Researcher: The target is a ricin B lectin domain-containing protein from Steccherinum ochraceum, possibly just one domain of it. The site is mostly loops, with a little strand, and the binder is a helical minibinder of 91 residues.

Target sequence: MTTQTGIIPTGTYVLTNVGASNIAALLDGNDGTPVTGEVNEQTNKGKWIVERLSNNNYTFKNFEYPSRYANVGNRPGTGVNVQGKPGPTQYVVQETRETGKYTIKPVDADPIWGLPDTHTGTPVELRTSFGDKSNWWVFTK

Starting binder: QDYNLSGLGEGQLAMLAFLLRFADAAKTEGQREEALRAFKENLMEMMRQIGQAQRYQQQYQQMFRRLRDPRFRQQLKRQLQRQIRQHRRQQ

Structure prediction before any mutation:
């Protein structure tokens, strides 16, 4: 069930990085554990409850650790890791120039989720290369 | 010689391993020193949160004195990966 017209509906998704092919996963439920790029083994750690809020912003709650949201803190900026925290950051999810591929940015900051390399265990971080496919994501059920 | 990392979760161990990889790949001394500082700060905070920082402080200070040696960082990365694999087998 892929989305149409650039709008991701509320649902549970795997988030696959276009450039790295790794998926976003939360590997433990400890406070502040970074969200990392991992090989997709179809585990619940790599699934996200993605909620489209009434203000059209998004939150990302981990399926395996449902007390943990993807969070970039109060001062998001380039290089900041996305971490598992008790409260959510709100995000803008926007389709790129390529159909089905999305950027994820904090509402209050410009940089977008991305992976700086293809190694497993690499934290997802905020990045500014907006046209780089290593900063684009596919949402699949 | 393995260092005490008991009580850390798989994601915390992955973060520590990432910081060592980042230090190895650093193009400048400043980038390397920043990565190593982040490693030390994250390990100590993780251990403080589980109440183990004081008990093993001397051991961690010994580790920190060796972090600038790339052979030692490789040894430490191997320990981290073994413990990550242990977490995966216990799930």
């Amino acid at each position: 069930m892929t989305t149409q017209t650039g709008i991701i509906p509320t649902g549970t998704y795997v988030l696959t990085n276009v450039g790295a092919s790794n998926i976003a996963a939360l590997l433990d439920g400890n406070d502040g554990t970074p969200v990392t790029g991992e090989v997709n083994e179809q585990t619940n750690k790599g699934k996200w409850i993605v909620e489209r809020l009434s203000n059209n912003n998004y939150t990302f709650k981990n399926f395996e650790y449902p007390s943990r949201y993807a969070n970039v803190g109060n001062r998001p900026g380039t290089g900041v890791n996305v971490q598992g925290k008790p409260g959510p950051t709100q995000y803008v999810v926007q389709e790129t120039r390529e159909t089905g591929k999305y950027t994820i940015k904090p509402v209050d900051a410009d940089p977008i989720w991305g992976l700086p390399d293809t190694h497993t265990g690499t934290p997802v971080e905020l990045r500014t290369s907006f046209g780089d496919k290593s900063n684009w994501w596919v949402f699949t059920k | 010689q393995d260092y005490n990392l008991s009580g850390l979760g798989e994601g915390q161990l992955a973060m520590l391993a990432f910081l060592l990889r980042f230090a190895d790949a650093a193009k400048t001394e400043g980038q390397r020193e920043e990565a190593l500082r982040a490693f030390k700060e994250n390990l100590m905070e993780m251990m403080r949160q589980i109440g183990q920082a004081q008990r093993y402080q001397q051991q961690y200070q010994q580790m920190f004195r060796r972090l600038r040696d790339p052979r030692f960082r490789q040894q430490l990365k191997r320990q981290l990966q073994r413990q990550i694999r242990q977490h995966r087998r216990q799930q």

Modeller: All structures and binding effects here are computed rather than measured. The binder's first helix lies against the target's loops around Asp28 and Thr122, while its far end reaches the target's Glu38 and Lys45. Every substitution is in the binder, and each trial is compared with the working design, the best one so far.

Researcher: Phe18, in the first helix, rests against the target's Thr122 and Pro123. With Phe18→Met, does the binder become less sticky?

Modeller: Yes, it is predicted to be far less sticky, with no reliable placement on the target. A flat ring probably covers the proline and threonine in a way flexible methionine cannot.

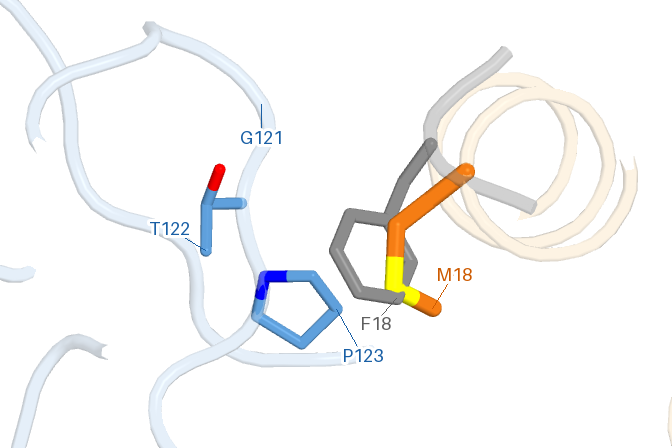
Phe18→Met beside the target's Gly121, Thr122 and Pro123, with the old side chain gray, the new one orange and target residues blue. Each close-up shows one of several predicted models, with close polar atoms joined by dashes; only those that persist from model to model count as bonds in the text.

Researcher: Arg88, in the fourth helix, forms a salt bridge with the target's Glu38. What's the verdict on Arg88→Gln?

Modeller: Unfavorable: much weaker predicted binding, and the docking becomes uncertain. Glutamine is shorter and neutral, so losing the charge pair is the likely cause.

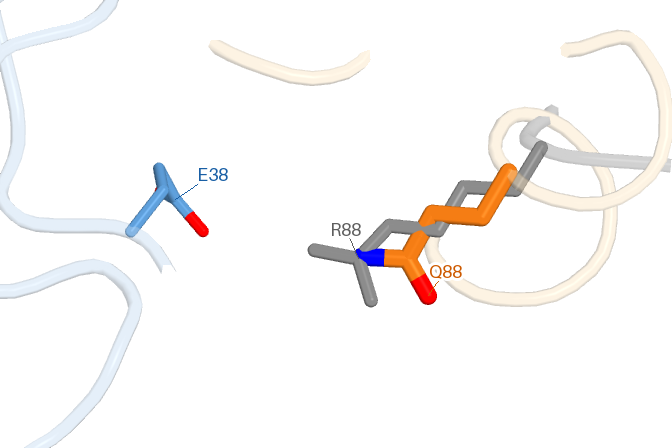
Arg88→Gln near the target's Glu38.

Researcher: Ala14, in the first helix, only grazes the target's Leu27 and Gly121. If I introduce Ala14→Val, does binding go down?

Modeller: No, predicted binding goes up. Valine sits firmly against both residues, apparently filling space that alanine leaves open with a compact, nonpolar side chain. Val14 joins the working design.

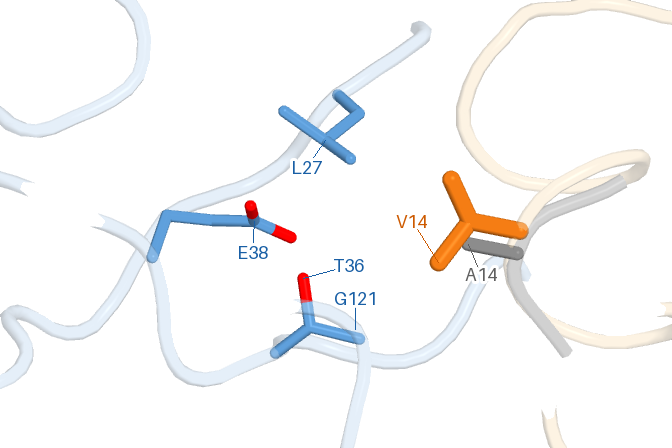
Ala14→Val among the target's Leu27, Thr36, Glu38 and Gly121.

Researcher: Starting from that valine, nestled against the target's Leu27 and Gly121, characterise the effect of Val14→Arg.

Modeller: Predicted binding suffers badly, and no convincing complex emerges. A long, charged side chain probably suits this partly nonpolar spot poorly, even with the target's Glu38 nearby. Valine stays.

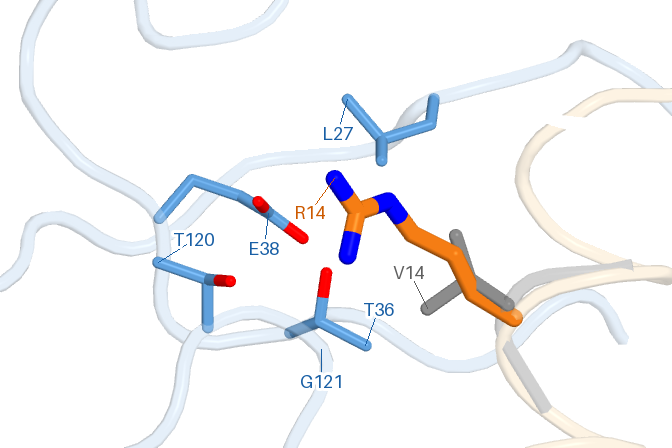
Val14→Arg with the target's Leu27, Thr36, Glu38, Thr120 and Gly121.

Researcher: Arg32, in the second helix, has no lasting contact with the target. Does Arg32→Gln make the binder less sticky?

Modeller: No, it is expected to be about equally sticky. Glutamine also stays clear of the target, which probably explains the indifference. The substitution is not kept.

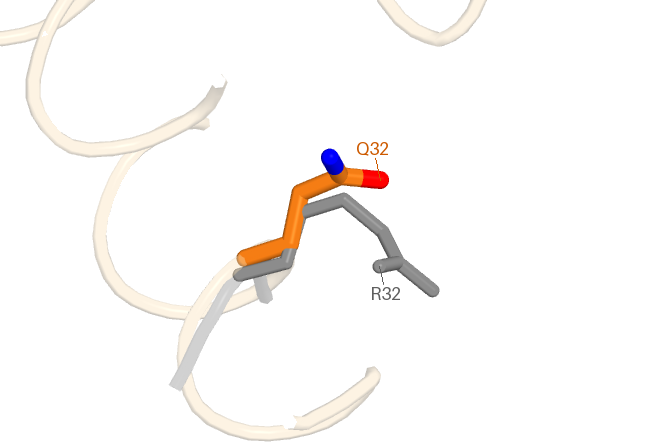
Arg32→Gln, with no target residue close enough to draw.

Researcher: Arg21, in the first helix, now forms a salt bridge with the target's Asp117, leans on His119 and hydrogen-bonds to Thr122. What's the verdict on Arg21→His?

Modeller: Much weaker binding is predicted, with no trustworthy arrangement of the pair. Histidine is shorter and mostly uncharged, so it may lack the reach and charge to engage that loop.

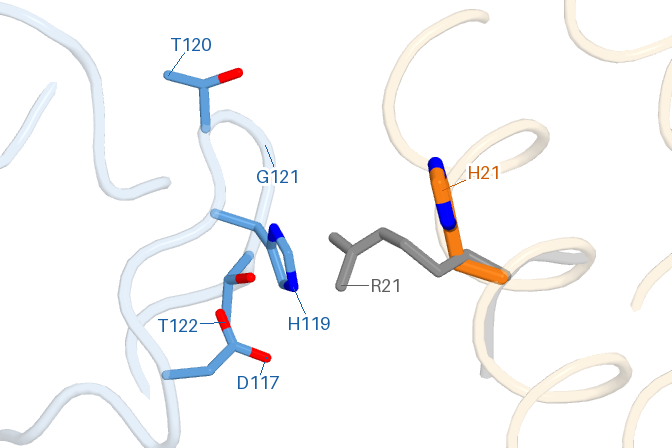
Arg21→His beside the target's loop residues Asp117, His119, Thr120, Gly121 and Thr122.

Researcher: With Val14 in place, Phe18 still lies on the target's Thr122 and Pro123. If I introduce Phe18→Met in this background, does binding go down?

Modeller: Yes, it drops sharply in the prediction, and the binder's position is again unresolved. Better packing at position 14 apparently cannot make up for losing the ring.

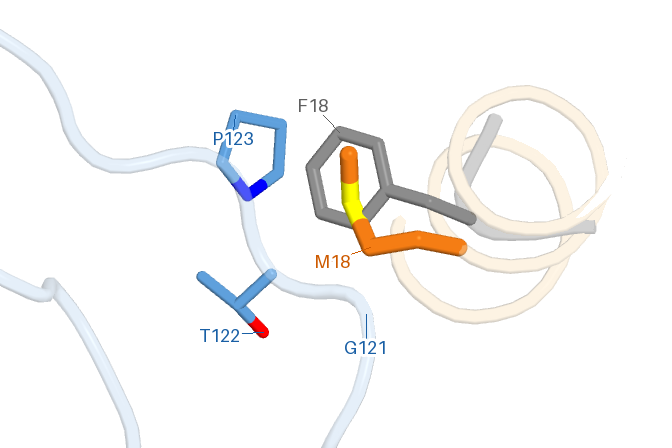
Phe18→Met next to the target's Gly121, Thr122 and Pro123.

Researcher: Gly11, in the first helix, makes a backbone hydrogen bond to the target's Asp28, and Arg21 engages the target's Asp117, His119 and Thr122. Characterise Gly11→Ala/Arg21→Tyr.

Modeller: Modelled binding suffers greatly, and the binder finds no dependable fit. A methyl group might crowd the close backbone approach, and tyrosine cannot form arginine's salt bridge, but this trial cannot separate the effects.

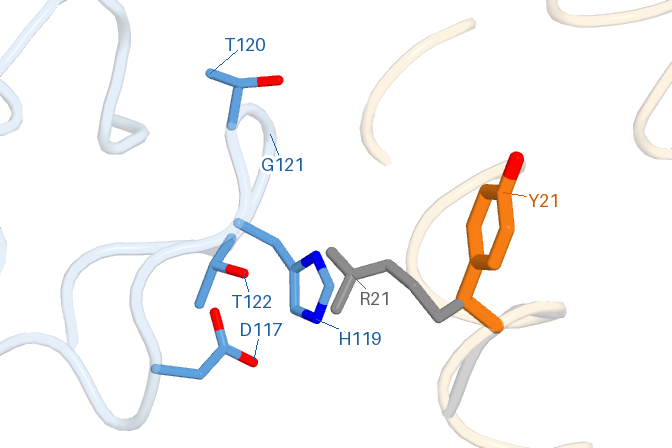
Arg21→Tyr, laid onto the earlier design's pose, near the target's Asp117, His119, Thr120, Gly121 and Thr122.

Researcher: Glu10, in the first helix, touches the target's Leu27, makes a backbone hydrogen bond to Asp28 and forms a salt bridge with Lys45. Gln49, in the second helix, just brushes the target's Asp31. Is Glu10→Leu/Gln49→Leu less sticky?

Modeller: Yes, far less in the prediction, which leaves the binding geometry in doubt. Leucine cannot pair with the target's Lys45, making position 10 the natural suspect, though neither substitution is tried alone.

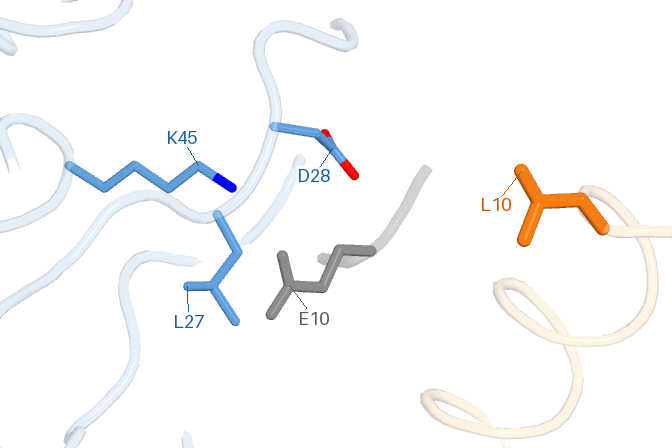
Glu10→Leu, laid onto the earlier design's pose, with the target's Leu27, Asp28 and Lys45.

Researcher: What's the verdict on Phe18→Tyr, at the ring covering the target's Thr122 and Pro123?

Modeller: Favorable: much stronger predicted binding. Tyrosine covers the same residues, preserving the aromatic packing that methionine would give up. Its hydroxyl may suit a partly exposed edge, but no new hydrogen bond appears, so the contacts don't explain the size of the gain. Tyr18 is carried forward.

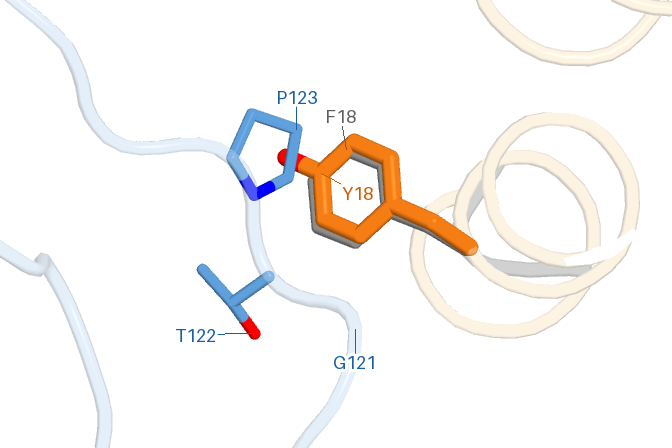
Phe18→Tyr against the target's Gly121, Thr122 and Pro123.

Researcher: Neither Phe22, in the first helix, nor Arg65, in the third, keeps contact with the target. If I introduce Phe22→Lys/Arg65→Gln, does binding go down?

Modeller: No, it is computed to go up. Neither new residue holds a target contact either, so the interface offers no explanation. The effect may act through the binder's own fold or surface, and neither substitution can be credited alone. Both enter the working design.

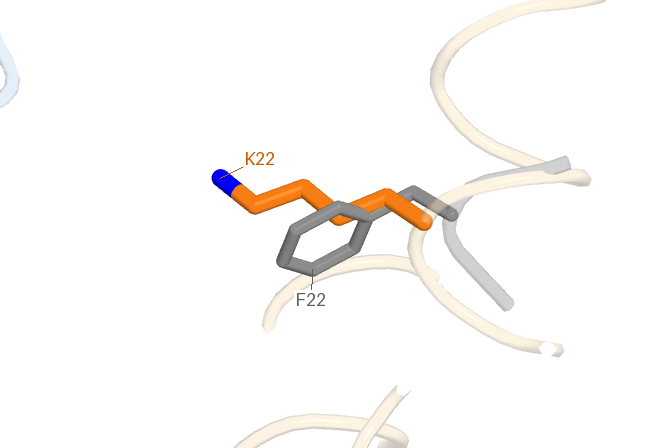
Phe22→Lys, with no target residue within drawing range.

Researcher: Back to Val14, which sits against the target's Leu27 and Gly121. Characterise Val14→Trp.

Modeller: Unfavorable: predicted binding suffers. Tryptophan lies on the target's Thr120 and Gly121, giving up Leu27, and the binder's Glu10 loses its salt bridge to the target's Lys45. The large ring seems to fit only by disturbing its surroundings, so valine stays.

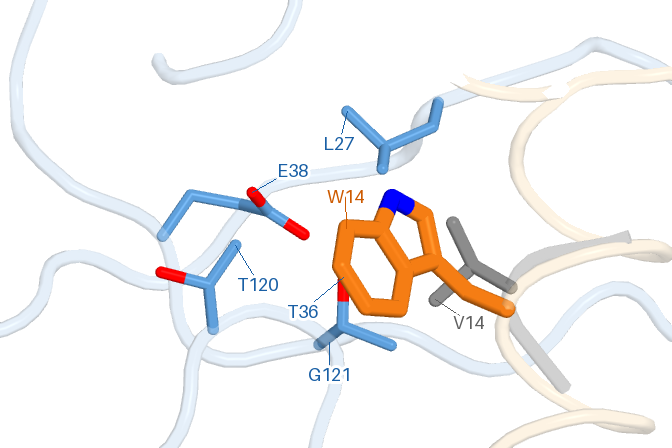
Val14→Trp amid the target's Leu27, Thr36, Glu38, Thr120 and Gly121.

Researcher: Gly11 still makes its backbone hydrogen bond to the target's Asp28. With Gly11→Tyr, does the binder become less sticky?

Modeller: Yes, it is expected to be much less sticky, and it has no well-defined seat on the target. Glycine probably lets the helix come close enough for that bond, leaving little room for a side chain.

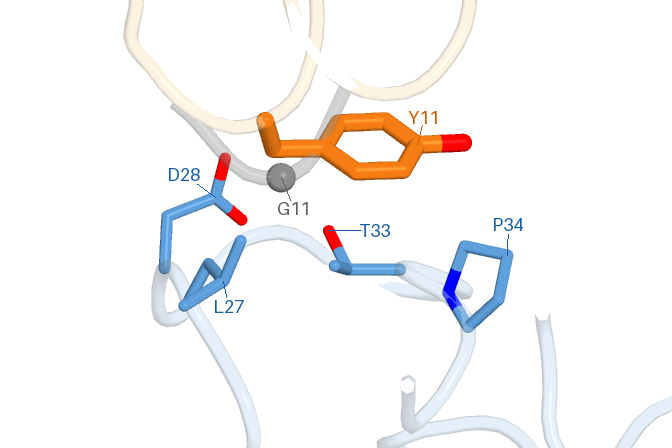
Gly11→Tyr by the target's Leu27, Asp28, Thr33 and Pro34.

Researcher: What's the verdict on Gly11→Leu/Arg88→Ile? That changes both the glycine bonded to the target's Asp28 and the arginine paired with its Glu38.

Modeller: Far weaker predicted binding, with no credible docked arrangement. Leucine adds bulk at the close approach, and isoleucine removes the charge. Other substitutions at each position are damaging alone, so either could be responsible here.

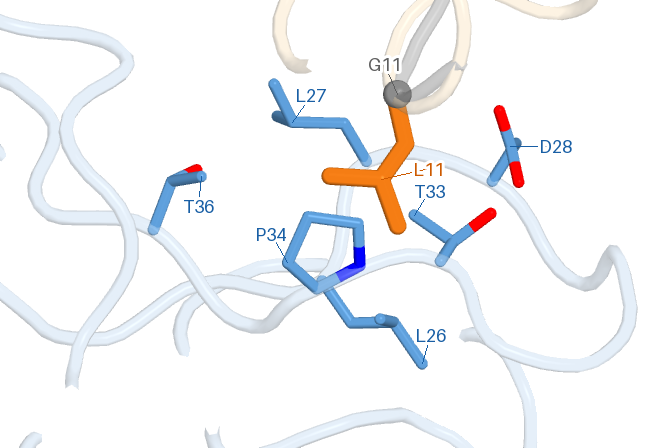
Gly11→Leu, laid onto the earlier design's pose, with the target's Leu26, Leu27, Asp28, Thr33, Pro34 and Thr36.

Researcher: Gln12, in the first helix, makes a backbone hydrogen bond to the target's Asp28, and both rests on and hydrogen-bonds to its Asn30. If I introduce Gln12→Arg, does binding go down?

Modeller: Yes, modelled binding drops. Arginine keeps the backbone bond and still lies against Asn30, but no longer hydrogen-bonds to it. Glutamine's amide seems the better partner for that asparagine, and the nearby target aspartates give arginine no salt bridge in return.

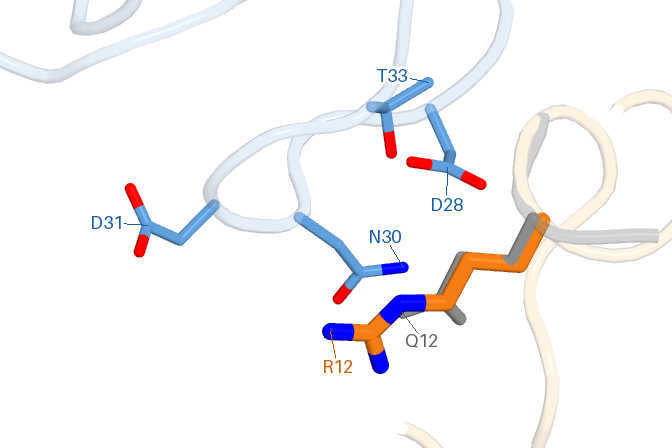
Gln12→Arg near the target's Asp28, Asn30, Asp31 and Thr33.

Researcher: Characterise Gln12→Asn, at the same glutamine contacting the target's Asp28 and Asn30.

Modeller: Predicted binding suffers heavily. Asparagine retains the hydrogen bonds to Asp28 and Asn30 but loses the packing against Asn30. It is a methylene shorter and also less comfortable in a helix. Glutamine appears to be favored because it offers both the amide and the length, and it stays.

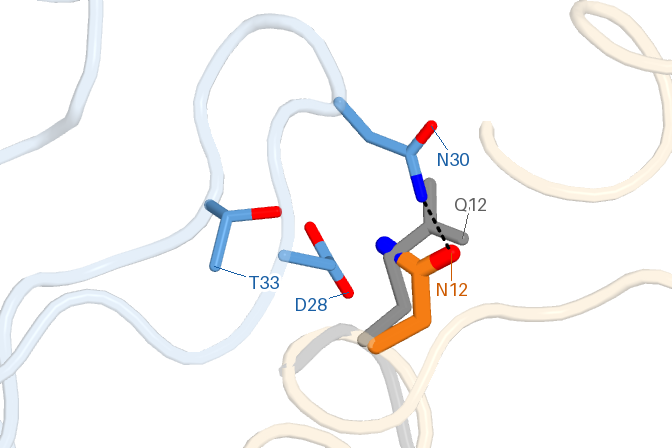
Gln12→Asn alongside the target's Asp28, Asn30 and Thr33.

Researcher: Val14 remains against the target's Leu27 and Gly121. Is the Val14→Pro variant less sticky?

Modeller: Yes, the prediction is far less sticky. Proline keeps Gly121 but loses Leu27, and the binder's Gln12 loses its backbone bond to the target's Asp28. The binder's Met15 gains contact with the target's Pro123, and its Tyr18 with the target's Pro116, but these don't compensate. Proline lacks a backbone amide hydrogen and probably distorts the helix.

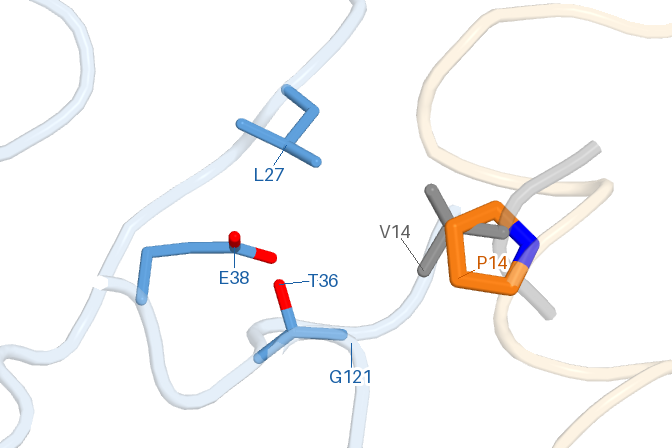
Val14→Pro with the target's Leu27, Thr36, Glu38 and Gly121.

Researcher: In the current working design, Arg21 only skims the target's Thr120. What's the verdict on Arg21→Tyr by itself?

Modeller: Unfavorable: much weaker computed binding. Tyrosine settles against the target's His119, and the binder's Tyr18 gains contact with the target's Gly121, so the contacts don't account for the loss. Since histidine also fares poorly here, arginine's charge or flexibility may matter even when it touches little. Arg21 stays.

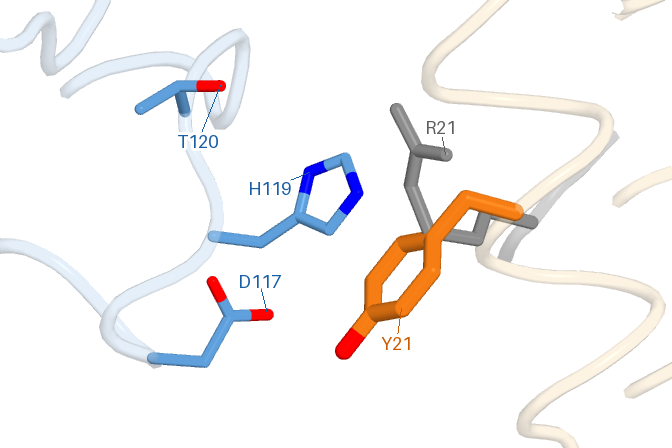
Arg21→Tyr next to the target's Asp117, His119 and Thr120.

Researcher: Which design is best overall?

Modeller: The one carrying Ala14→Val/Phe18→Tyr/Phe22→Lys/Arg65→Gln. It is predicted to bind far better than the start, with a confidently modelled interface.

Final binder: QDYNLSGLGEGQLVMLAYLLRKADAAKTEGQREEALRAFKENLMEMMRQIGQAQRYQQQYQQMFQRLRDPRFRQQLKRQLQRQIRQHRRQQ

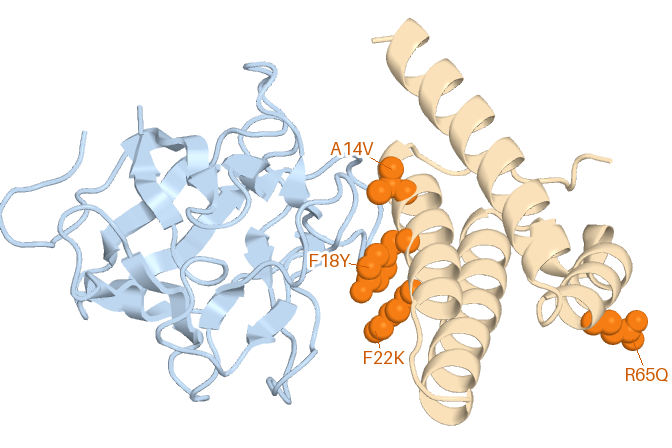
The final complex, with the target pale blue, the binder pale orange and side chains that differ from the start as orange spheres.

Researcher: So what does this target want from a binder?

Modeller: The predictions favor a first helix held close to the target's loops. That means glycine at binder position 11 for the backbone approach to Asp28, and glutamine at 12 to both hydrogen-bond to and lie against Asn30. Position 14 wants a compact nonpolar residue, valine, against the target's Leu27 and Gly121. Position 18 wants an aromatic ring, preferably tyrosine, over the target's Thr122 and Pro123.

They also favor keeping the binder's Arg88 opposite the target's Glu38, and arginine at 21. The binder's Glu10 pairs with the target's Lys45, though it is never changed alone. The binder's Met15 on the target's Pro34 and Gln91 bonded to the target's Lys45 complete the interface but go untested. Lys22 and Gln65 are favored together, away from the binder's contact surface.

The predictions argue against bulk at 11, arginine or asparagine at 12, a charged, oversized or helix-breaking residue at 14, methionine at 18, rings at 21 and loss of the charge at 88.